Interviewer: The target is a YCII-related domain-containing protein from an unclassified Sphingomonas, with this sequence: MRNYFCKYIPPRPDFMDTLTAEEAGLLMDQRAWQSDLFSRNVIVACGPVLDPTGSYGMAIYSIPESHDIAAITVLDPMVQAKIGHYEHFPLLELTACSGSHAAI

The starting nanobody, numbered sequentially along its chain, is: QVQLQESGGGLVQAGGSLRLSCAASGSISNAYFAGWYRQAPGKQREFVAISLLGKTKEAGSVKGRFTISRDNAKNTVYLQMNSLEPEDTAVYYCNVMDRGLLYWGQGTQVTVSA

Predicted structure:
């Protein structure tokens, strides 16, 4: 298994303040897509990151070494619609505390 | 596990108003995403409204008529529907994301008569 830190980077810094109706619908589709991956333990941690220079979505993926992270993230409904993009960073190590439903 | 139950649907004349409620079985104060879908007979589900990080957006077809809101003290998400049209006739579903999982309600019927 390899772990990746992945960022979904919106198309603009003020994305949430300037959403179109189409982008809002795609955000809902993206939430459903990520929830499915989380339920299947493909995503092991995720959440929105409130960065003053531009907020983004983060997720930590755990996938077999034979798999390509980009082949997964291309399926994001936002990316399919050519809205925003991903950055992928392999993790040298992932350490997390135990606990099935603990909030971080 | 969060269980969601929609209510407030029914039959209304065109131009009327309804408020849908989506009651959660547990606290939603930490849920950063909630939304409403609808599905008319023989059609695919379509987006109605979202609330994400305190910001809201409605679908173009309902903009200015429908408003999503929530009351964390009551663990409830709302959809205020004004100026209803016959094409708004559908089953309305809510969803809430809690700790990475998206939970769905069972739906409430809205029927708008001409």

Designer: Every structure and outcome here is computed, not measured, with each change judged from a predicted model of the interface.

Interviewer: The first round changes the binder's Met97 in CDR3. What does Met97Gln do?

Designer: It is predicted to be neutral. Glutamine lies against the target's Arg31 just as methionine does, so similar reach may matter more than polarity here. The starting design remains the template on which mutations are made.

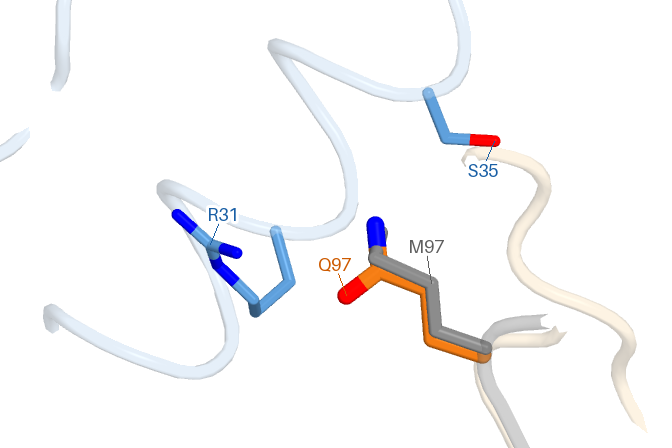
Met97Gln beside the target's Arg31 and Ser35, with the old side chain gray, the new one orange and target residues blue, as in all close-ups. Here and below, any dashes link polar atoms that lie close in one sampled model; the description keeps to bonds found in a majority of the models.

Interviewer: What about Gly35Leu in CDR1 with Leu101Lys in CDR3?

Designer: Computed binding goes down sharply. In the template, Gly35 grazes the target's Met28, while Leu101 rests on its Phe38 and Ser39. The mutant has no reliable placement. Added bulk at 35 or a charge beside an aromatic ring could each be responsible.

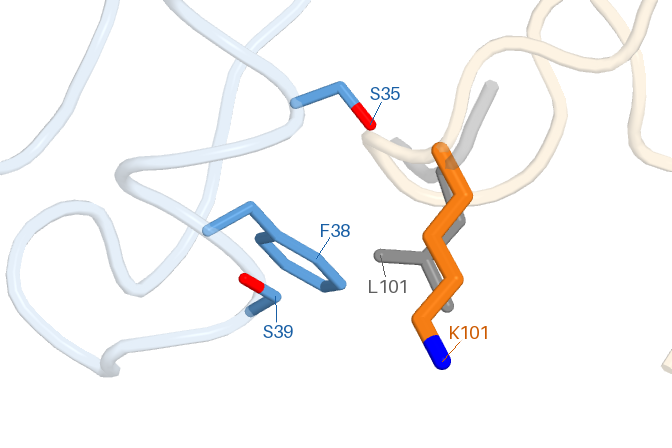
Leu101Lys with the target's Ser35, Phe38 and Ser39.

Interviewer: And Tyr32Phe in CDR1 with Lys57Arg in CDR2?

Designer: The pair is predicted to be deleterious. Tyr32 meets the target's Pro48. Lys57 hydrogen-bonds to the target's Leu19 backbone and lies along Leu19, Thr20, Ala21 and Ala24. The new complex is too uncertain to show whether the missing hydroxyl or arginine's broader tip matters.

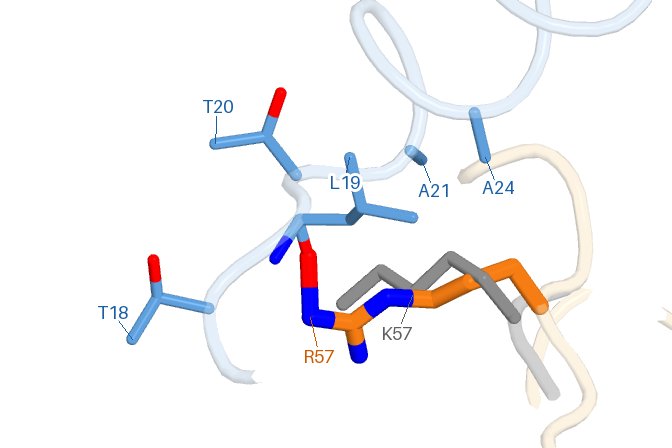
Lys57Arg with the target's Thr18, Leu19, Thr20, Ala21 and Ala24.

Interviewer: How does Arg99Pro in CDR3 fare?

Designer: Computed binding drops steeply. Arg99 only brushes the target's Phe38 and His101, which hardly explains why the mutant cannot be docked reliably. Proline restricts the backbone, so it may distort the loop carrying the binder's Leu101 and Leu102.

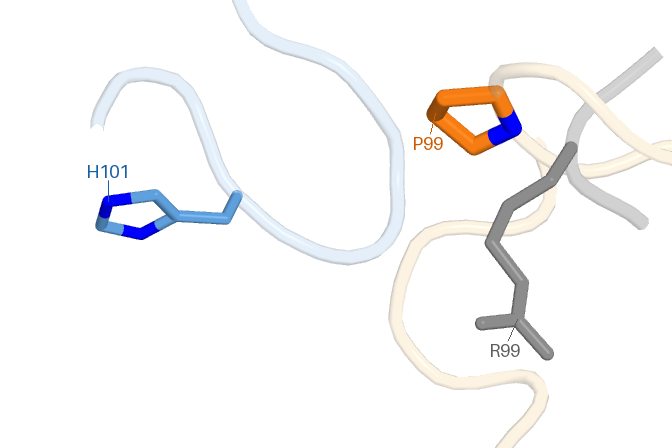
Arg99Pro near the target's His101.

Interviewer: Next come Leu53Ile in CDR2 and Leu101Pro.

Designer: Together they are predicted to be strongly deleterious. The leucines cover the target's Pro48 and its Phe38 and Ser39, respectively, and the mutant has no dependable binding position. Both replacements stay nonpolar, which points to shape or backbone geometry, without singling out either.

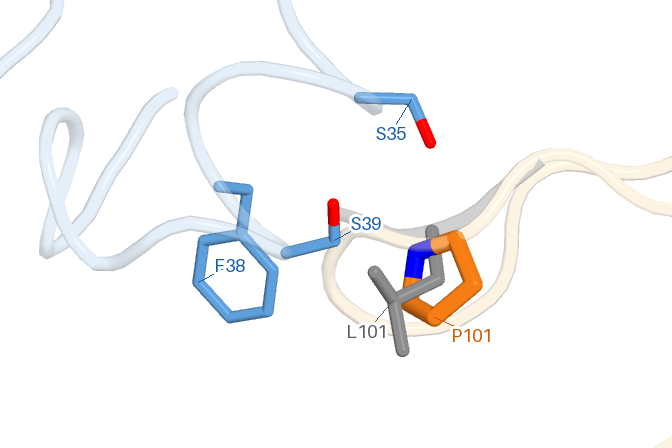
Leu101Pro with the target's Ser35, Phe38 and Ser39.

Interviewer: What happens with Ala34Met in CDR1 and Asp98Ser in CDR3?

Designer: Computed binding goes up, and this becomes the template. Neither position keeps a consistent contact with the target, before or after, but the binder's Leu53 now reaches the target's Leu50. The effect may be indirect, through how the loops sit, and neither mutation can take the credit alone.

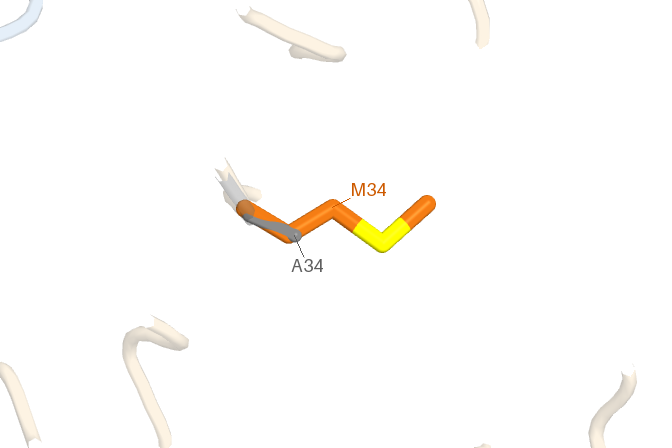
Ala34Met, with no target residue near enough to draw.

Interviewer: On that template, what do Leu52Val and Lys55Asp do in CDR2?

Designer: They lower computed binding considerably. Leu52 spans the target's Met16 and Leu27, whereas the shorter valine reaches only Met16. Lys55 leans on Met16 and forms a salt bridge with the target's Asp17; aspartate puts a negative charge beside that acid instead. Leu27 also loses the binder's Ile50, though it gains Phe33. Repulsion and poorer packing are both plausible causes.

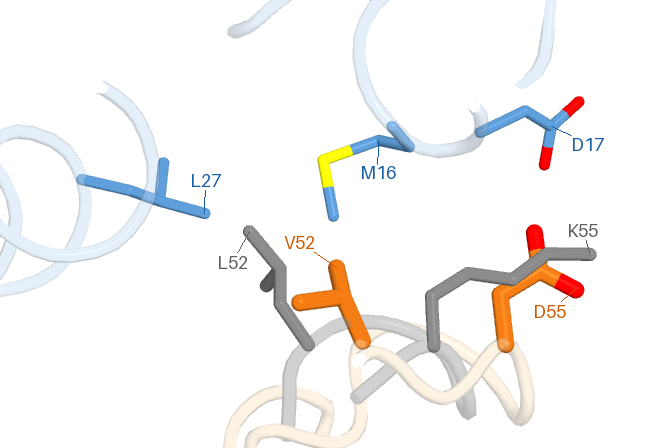
Leu52Val and Lys55Asp with the target's Met16, Asp17 and Leu27.

Interviewer: What about Leu102Ala in CDR3?

Designer: That alone is predicted to be highly deleterious. Leu102 sits against the target's Ala32, and its backbone hydrogen-bonds to the target's Ser35. Alanine could make the same bond, yet no trustworthy complex emerges, suggesting that leucine's side chain helps seat the loop.

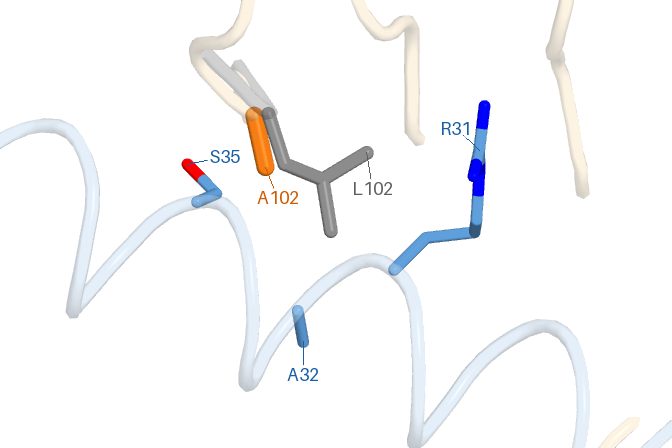
Leu102Ala with the target's Arg31, Ala32 and Ser35.

Interviewer: And Phe33Tyr in CDR1?

Designer: Computed binding is essentially unchanged. Either ring lies against the target's Met28 and Arg31, and the hydroxyl seems to add nothing. The template keeps phenylalanine.

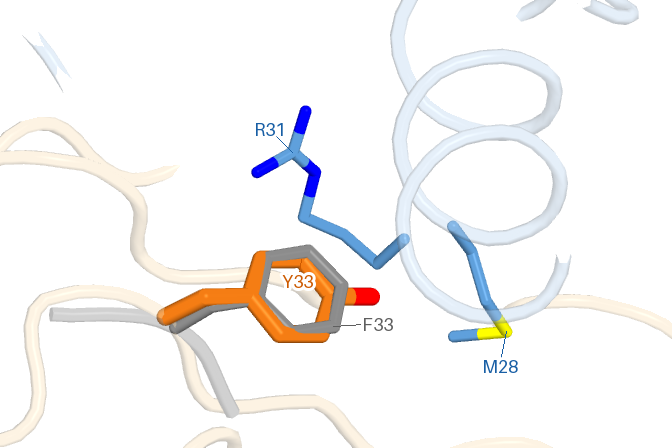
Phe33Tyr with the target's Met28 and Arg31.

Interviewer: Staying in CDR1, what does Asn30Gly do?

Designer: It is predicted to be beneficial, and joins the template. Asparagine has no lasting target contact, and glycine merely skims the target's Ile104. Elsewhere, the binder's framework Phe47 gains the target's Ala21, and Leu102 gains the target's Arg31. Glycine's backbone freedom may let the binder settle more closely.

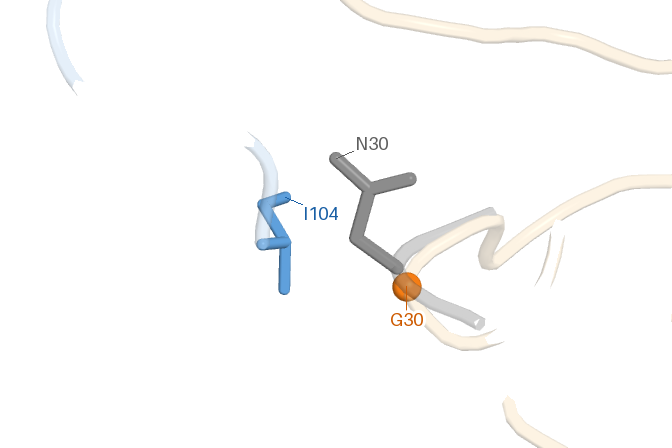
Asn30Gly near the target's Ile104.

Interviewer: How about Ile50Pro in CDR2 with Leu102Ser?

Designer: Computed binding falls a long way. Ile50 nestles among Ala24, Leu27 and Met28 on a target helix, and Leu102 covers Arg31 and Ala32 farther along. The mutant's position is uncertain, but both changes remove a sizeable hydrophobic side chain, and proline may also strain the backbone.

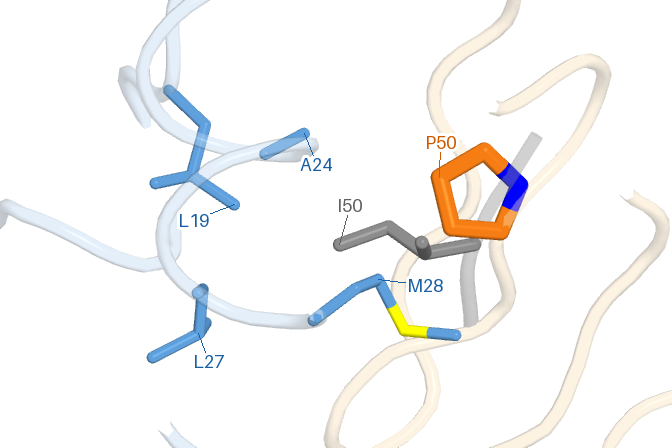
Ile50Pro with the target's Leu19, Ala24, Leu27 and Met28.

Interviewer: What is the result for Lys57Ile?

Designer: The prediction is strongly deleterious. Isoleucine still touches the target's Leu19 and Ala24, but loses Thr20, Ala21 and the hydrogen bond to the Leu19 backbone. The binder's Ile50 also leaves the target's Leu27, and Lys55 leaves its Met16. The site appears to suit a long, slender chain with an amine tip, consistent with the earlier decline of the pair containing arginine.

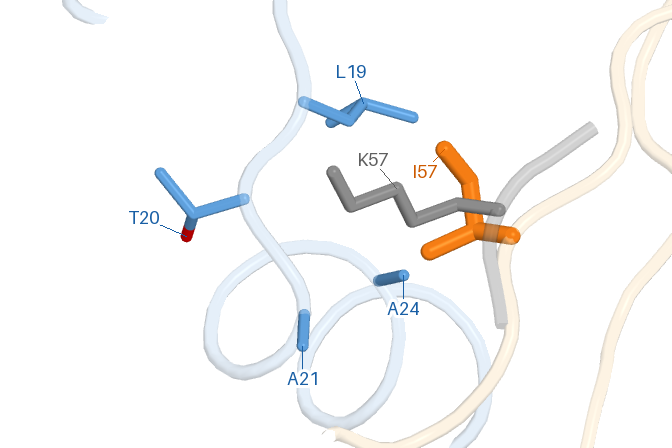
Lys57Ile with the target's Leu19, Thr20, Ala21 and Ala24.

Interviewer: And Leu102Tyr?

Designer: Computed binding goes down markedly. Tyrosine preserves the contacts with the target's Arg31 and Ala32 and the backbone bond to Ser35, so the losses lie elsewhere. The binder's Tyr32 loses a hydrogen bond it makes to Arg31 in the template, Ile50 loses the target's Leu27, and Leu53 loses its Pro48, although Phe33 picks up Leu27. The larger ring may shift the whole binder. With alanine also unfavorable, leucine's size seems to fit.

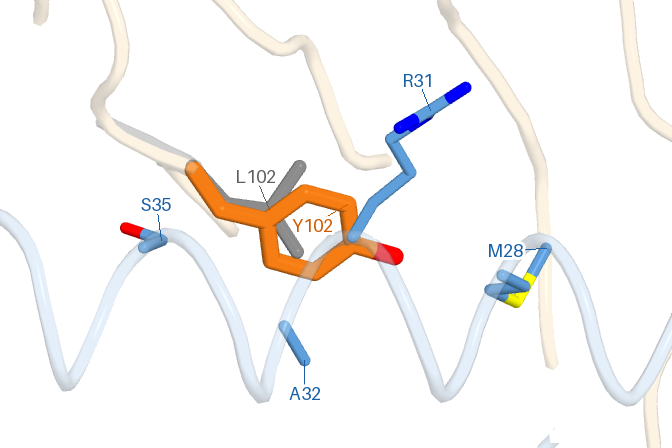
Leu102Tyr with the target's Met28, Arg31, Ala32 and Ser35.

Interviewer: What do Leu52Ile and Glu58Asp do in CDR2?

Designer: They raise computed binding, and both enter the template. Isoleucine keeps the target's Met16 and Leu27, unlike valine earlier, and aspartate grazes its Ala21 as glutamate does. The binder's Leu53 gains Met16 while Phe47 gives up Ala21. Closer packing around Met16 may help, but the mutations' separate effects are unknown.

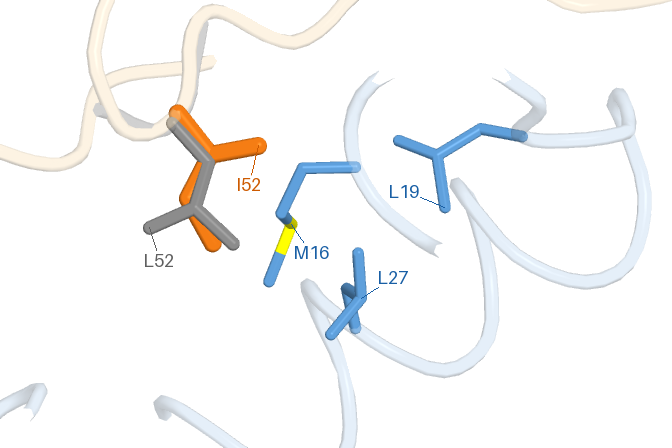
Leu52Ile with the target's Met16, Leu19 and Leu27.

Interviewer: What about Lys55Arg with Leu102Thr?

Designer: This pair is predicted to be very deleterious, and its docking is unreliable. Arginine retains the charge with which Lys55 pairs with the target's Asp17, while threonine offers less nonpolar surface than leucine to its Arg31 and Ala32. Earlier results make position 102 a likely cause, though arginine could contribute.

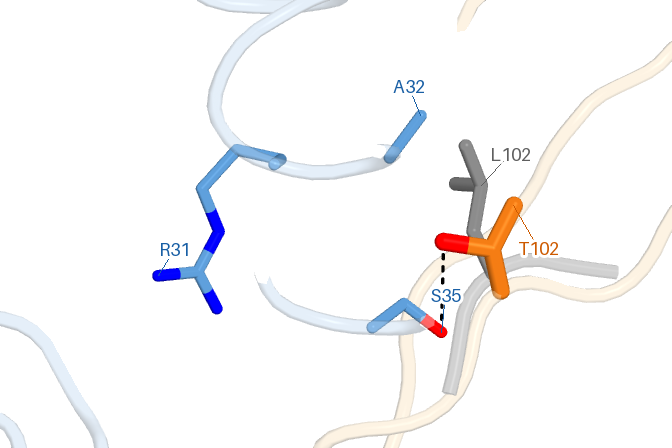
Leu102Thr with the target's Arg31, Ala32 and Ser35.

Interviewer: And Tyr32Met with Ala59Asp in CDR2?

Designer: Computed binding declines heavily. Tyr32 hydrogen-bonds to the target's Arg31 and rests against Arg31 and Pro48; methionine holds neither. Aspartate loses alanine's faint contact with the target's Ala21. The binder's Phe47 moves from the target's Ala24 and Met28 to Ala21, Ile52 picks up Ala24 and Met28, and Ile50 loses Leu27. Losing tyrosine may unseat the interface, though the new charge could too.

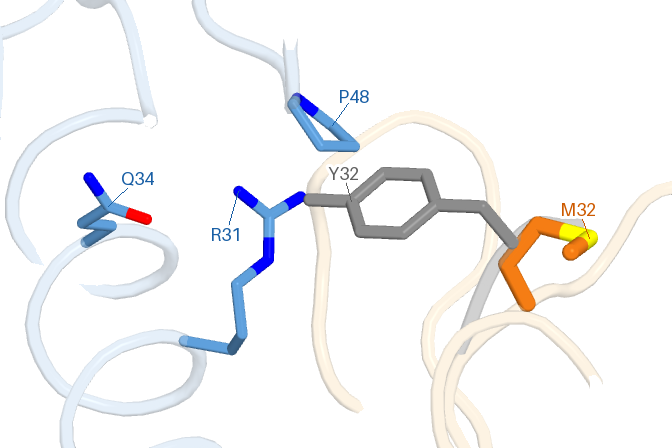
Tyr32Met with the target's Arg31, Gln34 and Pro48.

Interviewer: Which design is best overall?

Designer: The template carrying Asn30Gly, Ala34Met, Leu52Ile, Glu58Asp and Asp98Ser. Its predicted binding is far better than the start's, and its interface is modelled with confidence. Its sequence is: QVQLQESGGGLVQAGGSLRLSCAASGSISGAYFMGWYRQAPGKQREFVAISILGKTKDAGSVKGRFTISRDNAKNTVYLQMNSLEPEDTAVYYCNVMSRGLLYWGQGTQVTVSA

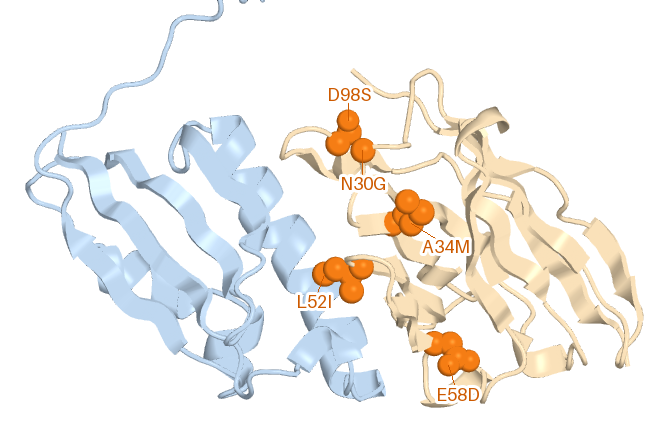
The whole final complex, with the target pale blue, the binder pale orange and side chains that differ from the start as orange spheres.

Interviewer: So what does this target want from a binder?

Designer: The predictions favor hydrophobic cover along the target's helical face, from Ala24 to Ser39. The binder supplies Phe47 and Ile50 around Ala24 and Met28, an aromatic ring at 33 against Met28 and Arg31, methionine or glutamine at 97 beside Arg31, and Leu101 on Phe38. Position 102 is especially selective, favoring leucine over both smaller and larger replacements. The binder's Ile52 and Leu53 extend the nonpolar cover to the target's Met16, Leu27, Pro48 and Leu50.

Polar anchors complete the modelled fit: the binder's Lys55 to Asp17, Lys57 to the Leu19 backbone, Tyr32 to Arg31, and the Leu102 backbone to Ser35.

The predictions argue against replacing Leu102 or Lys57 and against proline at 99. Less certainly, since these come from paired mutations, they disfavor an acid facing the target's Asp17, losing Tyr32, proline at 50, and lysine or proline at 101. The predicted gains come with the main contacts preserved, from conservative swaps and changes at positions that have little or no contact with the target.